Shaping a minibinder for the transcription repressor NadR

Target, NadR: MYAKERRQAIQTILQKSSPQPVSATALAQQLSVSRQIIVGDIALLRAAGADISATPRGYVILPASSGFIRQIAVQHSAAQMETELNAIVDQGCTVVDVIVEHPIYGQLTGPLQLSNRYEVEQFIARCRKADALPLSELTEGIHLHTLSCSNEDVYRRVCLQLRQLGILLESI

Starting binder: QKFSDETVEKIVDILISEIRKEKSIRIQSELLIILLELLEENLKFAYKYYDEVRSFLKDMVYTFI

A model of the two together, with the target as the first chain:
Amino acid sequence: MYAKERRQAIQTILQKSSPQPVSATALAQQLSVSRQIIVGDIALLRAAGADISATPRGYVILPASSGFIRQIAVQHSAAQMETELNAIVDQGCTVVDVIVEHPIYGQLTGPLQLSNRYEVEQFIARCRKADALPLSELTEGIHLHTLSCSNEDVYRRVCLQLRQLGILLESI
Amino acid sequence: QKFSDETVEKIVDILISEIRKEKSIRIQSELLIILLELLEENLKFAYKYYDEVRSFLKDMVYTFI
């Protein structure tokens, strides 16, 4: 493998593993080179502008401004809201918002910023104390979420989970 | 089975007034659903009260923050 191809492979491995660090030893094993070559490659990549961070557990590429951002469309009852939100955050995505599109009054966006089960529980508790109906009840349970995930593989796992629950809308 | 425009306007005004003074978010939401059902049958009033209805919908959205 030529040095340029090896450095491209390093970036691909780090991007796919993000936000989990990959050690120099693991990179050396995967690419069949010495650890010293990997360290040199990382130094050259950083000098060329790659945003690679060094940690005690290895090297990582973190998003420069925002995570891997996707919108999903879902349909479910109010009773399924906690299950949906937990399935998303359990994979490591943040639920940035809820979006409802009304045919007359347009798009309505509610910020959520839910990243873990504790935040989901606190959100559900606030909804119950307020005796609130979910906004999606205006559209027969149909709504969008903006998700912030660490990478595309995480996003695909979220979609798989929501598909298995029967709530993901995938129509064209 | 269709109300006159004068009757529709009176009902809309009552619903808007009731939503504004209601303290229960649940009851506000139920009144807003009724208002939306009426306005979907009466599109000229849906546009006449566009800003009021959109304001109520935005307030419902922020209930979850």

The binder has 65 residues and three helices. Its second and third helices face a site that includes the target's Ile104–Tyr105 loop, a strand carrying Leu108, and the stretch from Asp131 to Leu135. All structures and binding outcomes here come from computation, not experiment. Each variant is compared with the parent, the best design up to that point, and substitutions always refer to the binder.

1. Could Arg26Asn/Ile65Glu weaken the interaction with the target? Yes, it likely does. In the parent, Arg26 on helix 2 forms a salt bridge with target Asp131, and the terminal Ile65 rests on target Pro111. Asparagine cannot supply the positive charge, and glutamate puts a charge at a nonpolar contact. Either could matter, but the variant cannot be placed reliably.

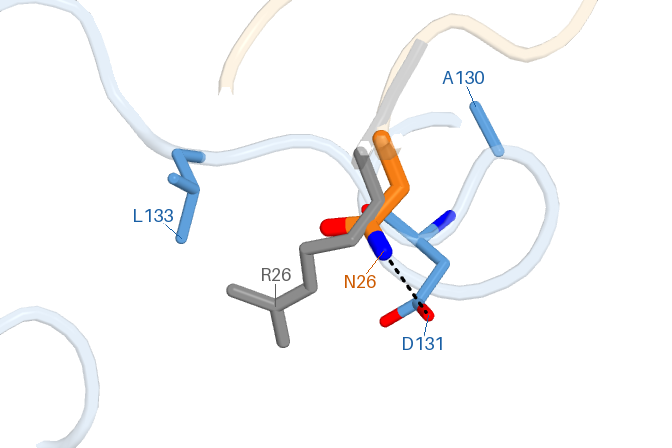
Arg26Asn with target Asp131 and Leu133; close-ups show the old side chain in gray, the new in orange and target residues in blue. Throughout, dashed lines are the polar contacts of just the one model drawn; a bond that most other predictions lack is treated as absent in the text.

2. Does Ile25Tyr/Leu57Met/Ile65Met compromise binding relative to the parent? No, it is a predicted improvement. On helix 3, Met57 keeps leucine's contacts with target Tyr105 and Leu108 and adds His102 and Leu138, plausibly through its longer, flexible chain. Tyr25 only grazes the target, and Met65 still meets target Pro111. The individual contributions are unresolved, and all three substitutions carry forward.

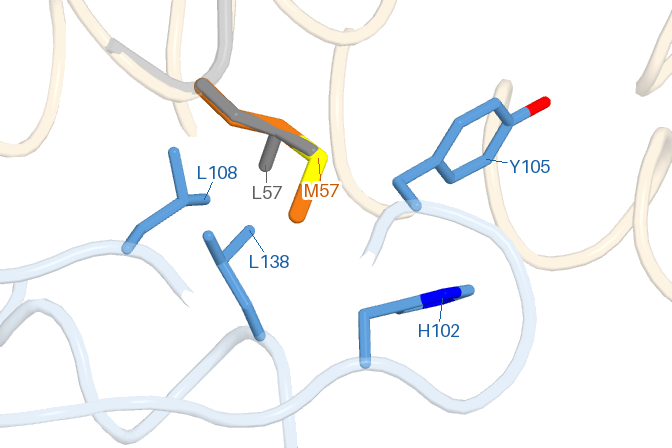
Leu57Met with target His102, Tyr105, Leu108 and Leu138, the old binder overlaid on the new pose.

3. Should Met57Val/Tyr62Phe be considered a gain-of-binding variant? No, it loses much predicted binding and has no dependable placement. Short, branched valine probably cannot span the target surface that Met57 covers. Tyr62 has no stable target contact in this parent, so the cost of removing its hydroxyl is unclear.

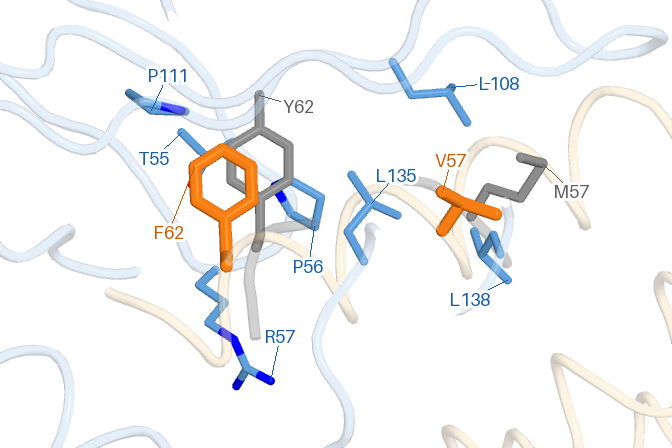
Met57Val/Tyr62Phe with target residues including Arg57, Leu108, Pro111 and Leu138.

4. Is Tyr50Trp/Met60Val/Thr63Val an upgrade over the parent? No, it is a large predicted downgrade. The parent's Tyr50 lies against target Tyr105, Met60 against target Leu133, Leu135 and Leu138, and Thr63 just brushes target Ala132. Tryptophan may be too bulky and Val60 too short, though the variant's position is too uncertain to tell.

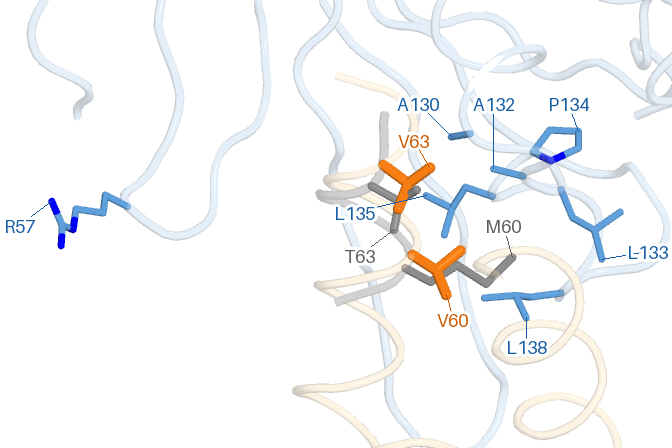
Met60Val/Thr63Val with target Ala132, Leu133, Leu135 and Leu138.

5. Could Lys58Gln/Val61Ile weaken the interaction? Unlikely; the prediction is that it strengthens it. Lys58 only skims target Leu108, whereas Gln58 hydrogen-bonds to the backbone of target Thr109 and touches target Pro56. Ile61, slightly larger than valine, keeps target Leu108 and Leu135 and adds Thr109 and Gly110. Both seem to seat helix 3 more closely against the strand, and both enter the parent.

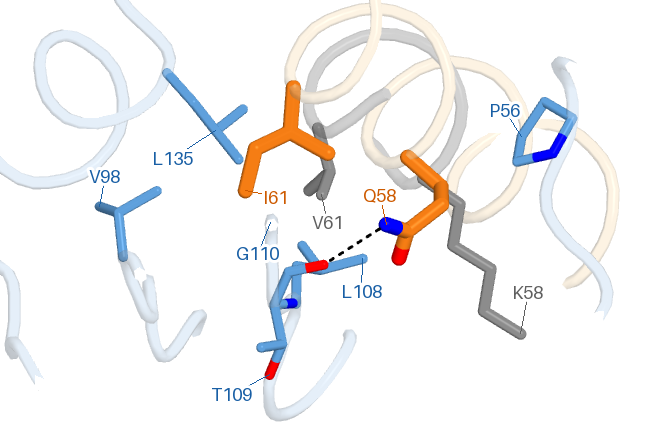
Lys58Gln/Val61Ile with target Pro56, Leu108, Thr109, Gly110 and Leu135.

6. Does Tyr25Ile/Tyr50Pro/Met57Leu compromise binding? Yes, in the model it does. The parent's Tyr25 now lies against target Arg57, Ala130 and Ala132, and isoleucine gives up nearly all of that. Pro50 loses the hydrogen bond to the backbone of target Tyr105 and may strain helix 3, while Leu57 falls short of target His102. Any of these could contribute.

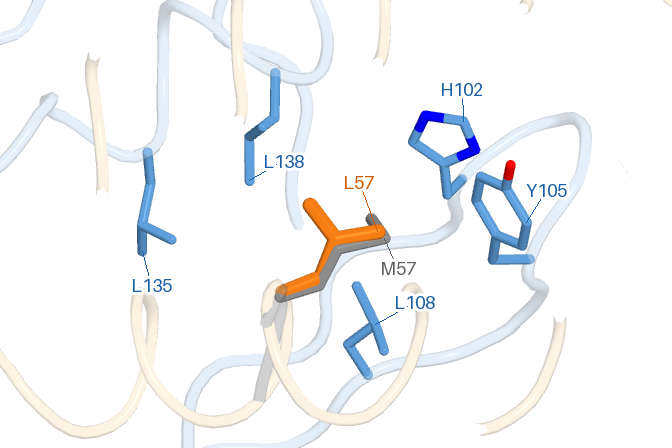
Met57Leu with target His102, Tyr105, Leu108 and Leu138.

7. Does Tyr50Ser/Asp51Lys count as a gain-of-binding variant? No, it is expected to lose binding. Ser50 still touches target Tyr105 but no longer hydrogen-bonds to its backbone, and binder Tyr47 loses target Ile104. Position 51 makes no lasting contact with either charge, so the missing tyrosine is the likelier cause.

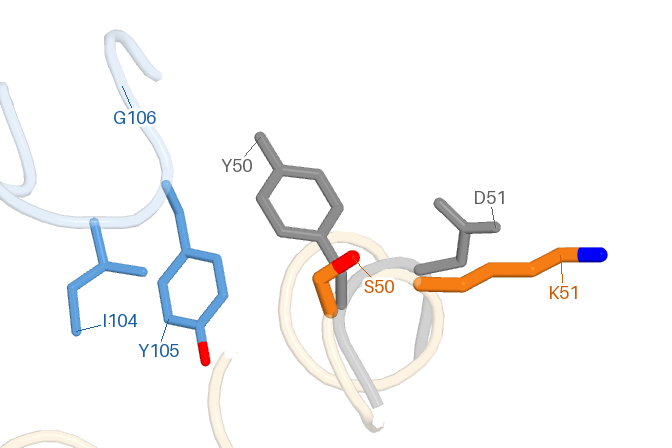
Tyr50Ser/Asp51Lys with target Ile104, Tyr105 and Gly106.

8. Is Ser29Phe/Ile33Met/Arg54Met an upgrade? No, predicted binding falls sharply. On helix 2, Phe29 adds target Glu137 and Leu138 to serine's contact with Leu133, while Met33 holds target Leu138 more loosely than isoleucine does. Met54 stays beside target Leu108 but cannot make arginine's hydrogen bonds to the backbone of target Tyr105 and Gln107. Extra nonpolar contact seems a poor exchange for those bonds.

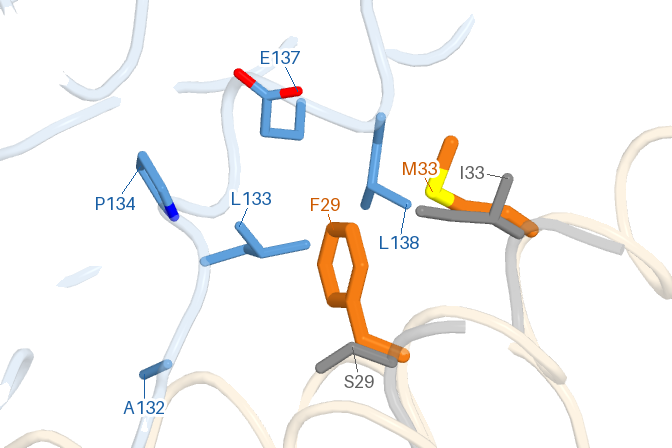
Ser29Phe/Ile33Met with target Leu133, Glu137 and Leu138.

9. Could Arg26Asn/Glu30Asp/Gln58Glu weaken the interaction? Yes, that is the likely result. Asn26 still touches target Asp131, but without the salt bridge or backbone hydrogen bond, and the shorter Asp30 loses a faint contact with target Leu133. Glu58 drops the bond to the backbone of target Thr109, perhaps because it lacks glutamine's side-chain hydrogen-bond donor.

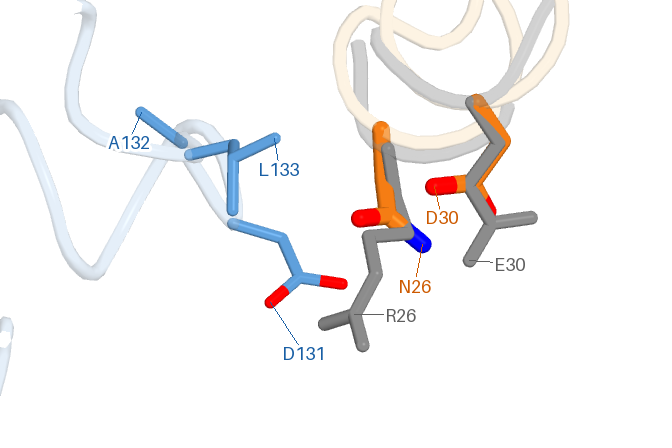
Arg26Asn/Glu30Asp with target Asp131, Ala132 and Leu133.

10. Does Leu36Pro/Tyr50Leu/Ser55Glu compromise binding? Yes, severely by prediction, and no credible arrangement of the complex emerges. In the parent, Leu36 and Tyr50 both contact target Tyr105, while Ser55 is at the fringe near target Pro56. Proline probably disrupts helix 2, and Leu50 has no hydroxyl to offer the target's backbone.

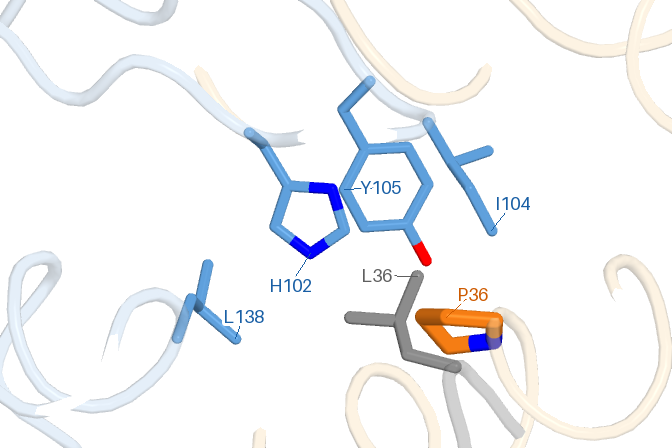
Leu36Pro with target His102, Ile104, Tyr105 and Leu138.

11. Should Tyr47Leu/Val53Arg be considered a gain-of-binding variant? No, the computed loss is large. Leu47 gives up tyrosine's contact with target Ile104. Arg53 still meets target Tyr105, but brings a long, charged chain where a compact nonpolar one sits in the parent. It may crowd its neighbors, since binder Tyr50 loses its hydrogen bond and binder Met57 loses target His102.

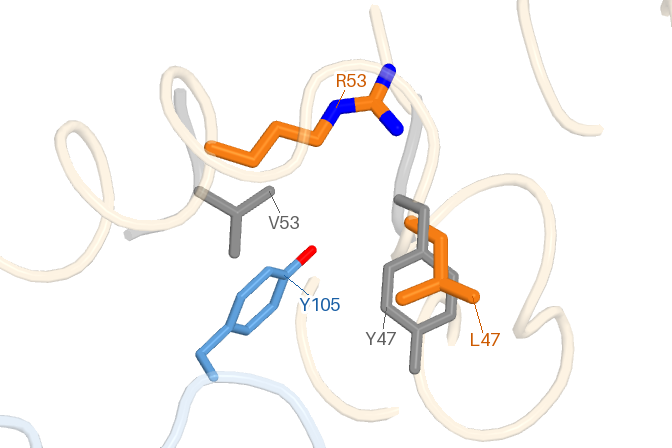
Tyr47Leu/Val53Arg with target Tyr105, the old binder overlaid on the new pose.

12. Is Glu40Ser/Met60Gln/Tyr62His an upgrade? No, it is modelled as a downgrade. Ser40 loses glutamate's hydrogen bond to target His102, and polar Gln60 retains little of methionine's contact with target Leu133 and Leu135. Tyr62, which in this parent touches target Pro21, Thr55, Arg57 and Pro111, becomes a smaller ring that only skims Pro111. The thinning at all three positions may add up.

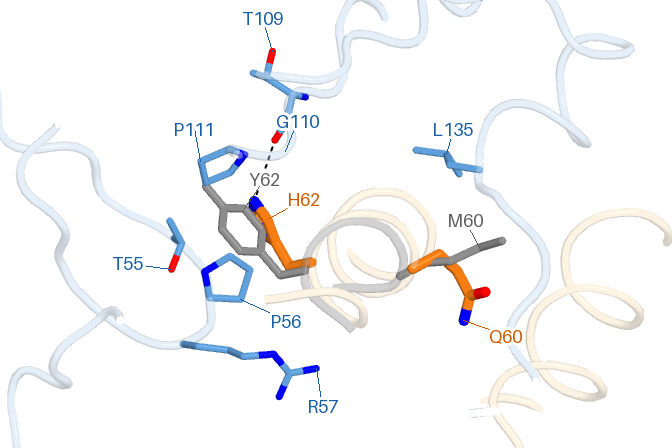
Met60Gln/Tyr62His with target Thr55, Arg57, Pro111 and Leu135.

13. Could Leu36Ile/Arg54Ala/Thr63Asp weaken the interaction? Yes, it likely weakens it greatly. Ile36 keeps leucine's contacts and adds target His102. Asp63 trades threonine's hydrogen bond to target Arg57 for a salt bridge, but loses target Ala132. Ala54 abandons the backbone bonds to target Tyr105 and Gln107. The same bonds disappear in variant 8, which points to Arg54 without isolating it.

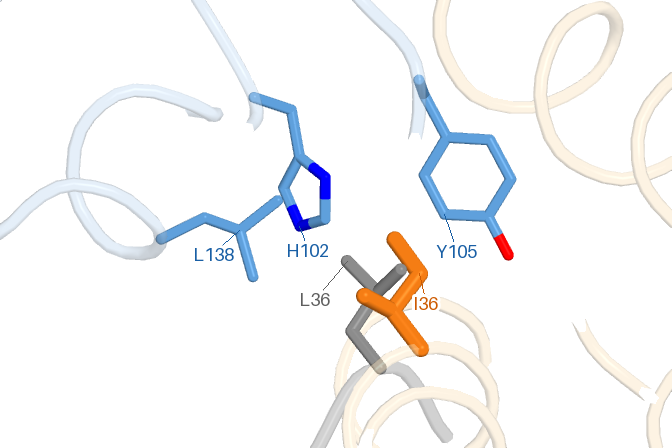
Leu36Ile with target His102, Tyr105 and Leu138.

14. Does Tyr25Phe/Ser29Met compromise binding? Yes, the prediction is weaker binding. Lacking the hydroxyl, Phe25 keeps target Ala132 but loses Arg57 and Ala130. Met29 extends to target Leu135 and Leu138, while binder Ile33 and Leu36 lose that same Leu138. A large residue at 29 may displace its neighbors more than it adds to the interface.

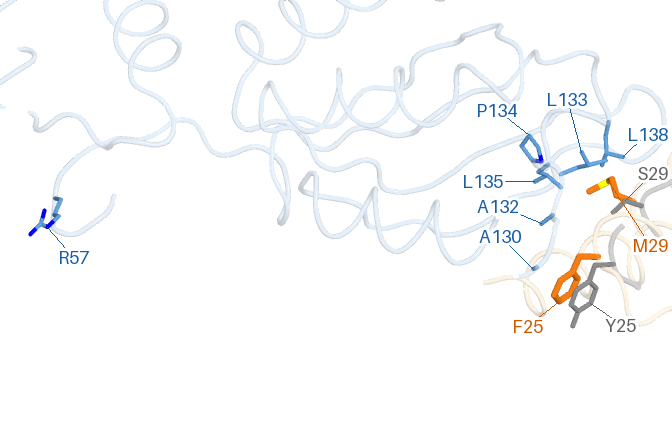
Tyr25Phe/Ser29Met with target Arg57, Ala130, Ala132, Leu135 and Leu138.

15. Does Leu36Met/Ala46Leu/Val53Trp qualify as a gain-of-binding variant? No, it loses predicted binding heavily. In the parent all three positions contact target Tyr105, with Ala46 bonding to it through the backbone and also touching target Ile104. The variant adopts a different pose in which none of the three holds a target contact. The added bulk probably leaves the loop too little room.

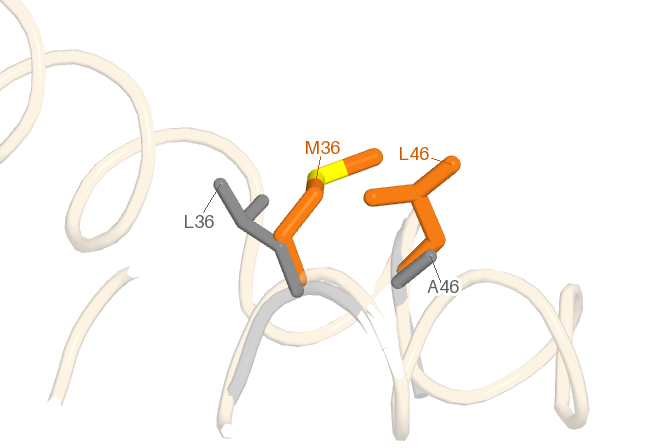
Leu36Met/Ala46Leu, the old binder overlaid on the new pose, with no target residue near enough to draw.

16. Is Ser55Gly/Met60Lys an upgrade? No, it is a predicted downgrade. Position 55 remains marginal near target Pro56, although glycine may loosen the helix. Lys60 makes only glancing contact with target Leu133 and Leu135, where methionine lies snugly. As with Gln60, a polar tip appears ill suited to these leucines.

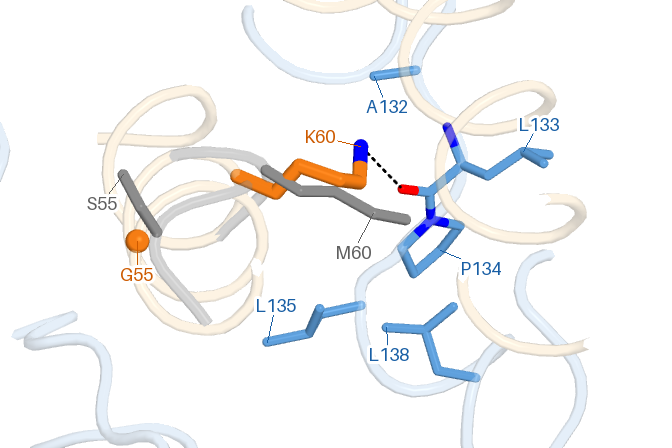
Ser55Gly/Met60Lys with target Ala132, Leu133 and Leu135.

17. Could Lys10Ile/Thr63Phe weaken the interaction? Unlikely; it should strengthen it greatly, according to the model. Phe63 gives up threonine's hydrogen bond to target Arg57, lies against target Ala130, Ala132 and Leu135, and forms a backbone-to-backbone hydrogen bond with Leu135. The pose shifts, bringing binder Glu30 and Ile33 onto target Leu133. The ring plausibly fills space that valine or aspartate cannot. Position 10, on helix 1, stays off the interface, but an indirect effect is possible. Both substitutions carry forward.

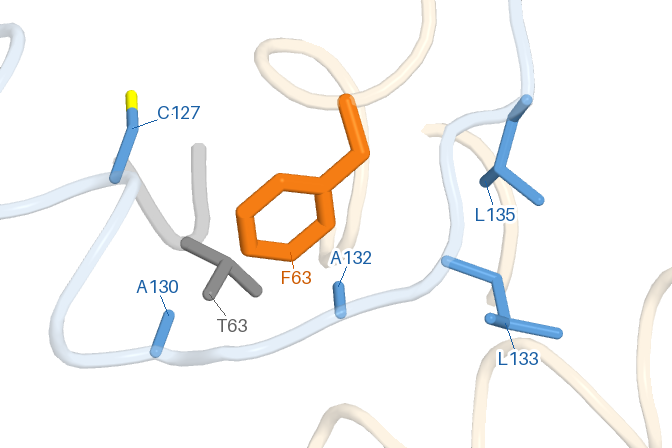
Thr63Phe with target Cys127, Ala130, Ala132 and Leu135, the old binder overlaid on the new pose.

18. Does Leu39Val/Leu43Ile compromise binding? No, it roughly matches the parent in predicted strength. Val39 skims target Tyr105 and Ile43 rests on target Ile104, just as the leucines do, so these conservative changes seem tolerated. Binder Glu40 gains a hydrogen bond to target His102 with no evident benefit, and the parent is retained.

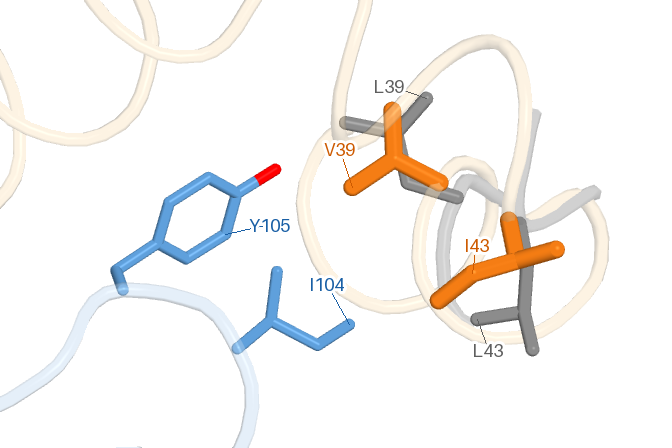
Leu39Val/Leu43Ile with target Ile104 and Tyr105.

The best design overall is variant 17, with a confidently modelled interface and far better predicted binding than the start. It carries Lys10Ile/Ile25Tyr/Leu57Met/Lys58Gln/Val61Ile/Thr63Phe/Ile65Met.

Final binder: QKFSDETVEIIVDILISEIRKEKSYRIQSELLIILLELLEENLKFAYKYYDEVRSFMQDMIYFFM

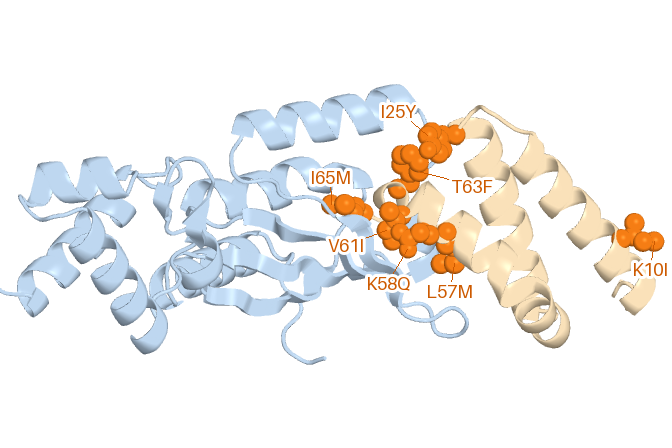
The final complex, with the target in pale blue, the binder in pale orange and side chains that differ from the start as orange spheres.

What does this target want from a binder? Around its Ile104–Tyr105 loop, the predictions favor compact Ala46 and Val53, nonpolar Leu36, aromatic Tyr47, and Tyr50 and Arg54 for hydrogen bonds to the target's backbone. Along its strand, they favor flexible Met57, the neutral amide of Gln58 and branched Ile61. On helix 2, they favor Tyr25, a small Ser29, and Arg26 beside target Asp131.

At the binder's C-terminal end, the predictions favor large nonpolar and aromatic side chains. In the final model, Met60, Phe63 and Phe64 gather around target Leu135, Tyr62 lies against target Val98, Pro111 and Phe123, and Met65 reaches in among target Met81, Leu85, His143 and His145.

The predictions disfavor proline in the contacting helices, added bulk at 29, 46 or 53, polar residues at 60, and replacing Tyr50 or Arg54. Since every variant changes several residues together, these preferences are inferred from groups of substitutions.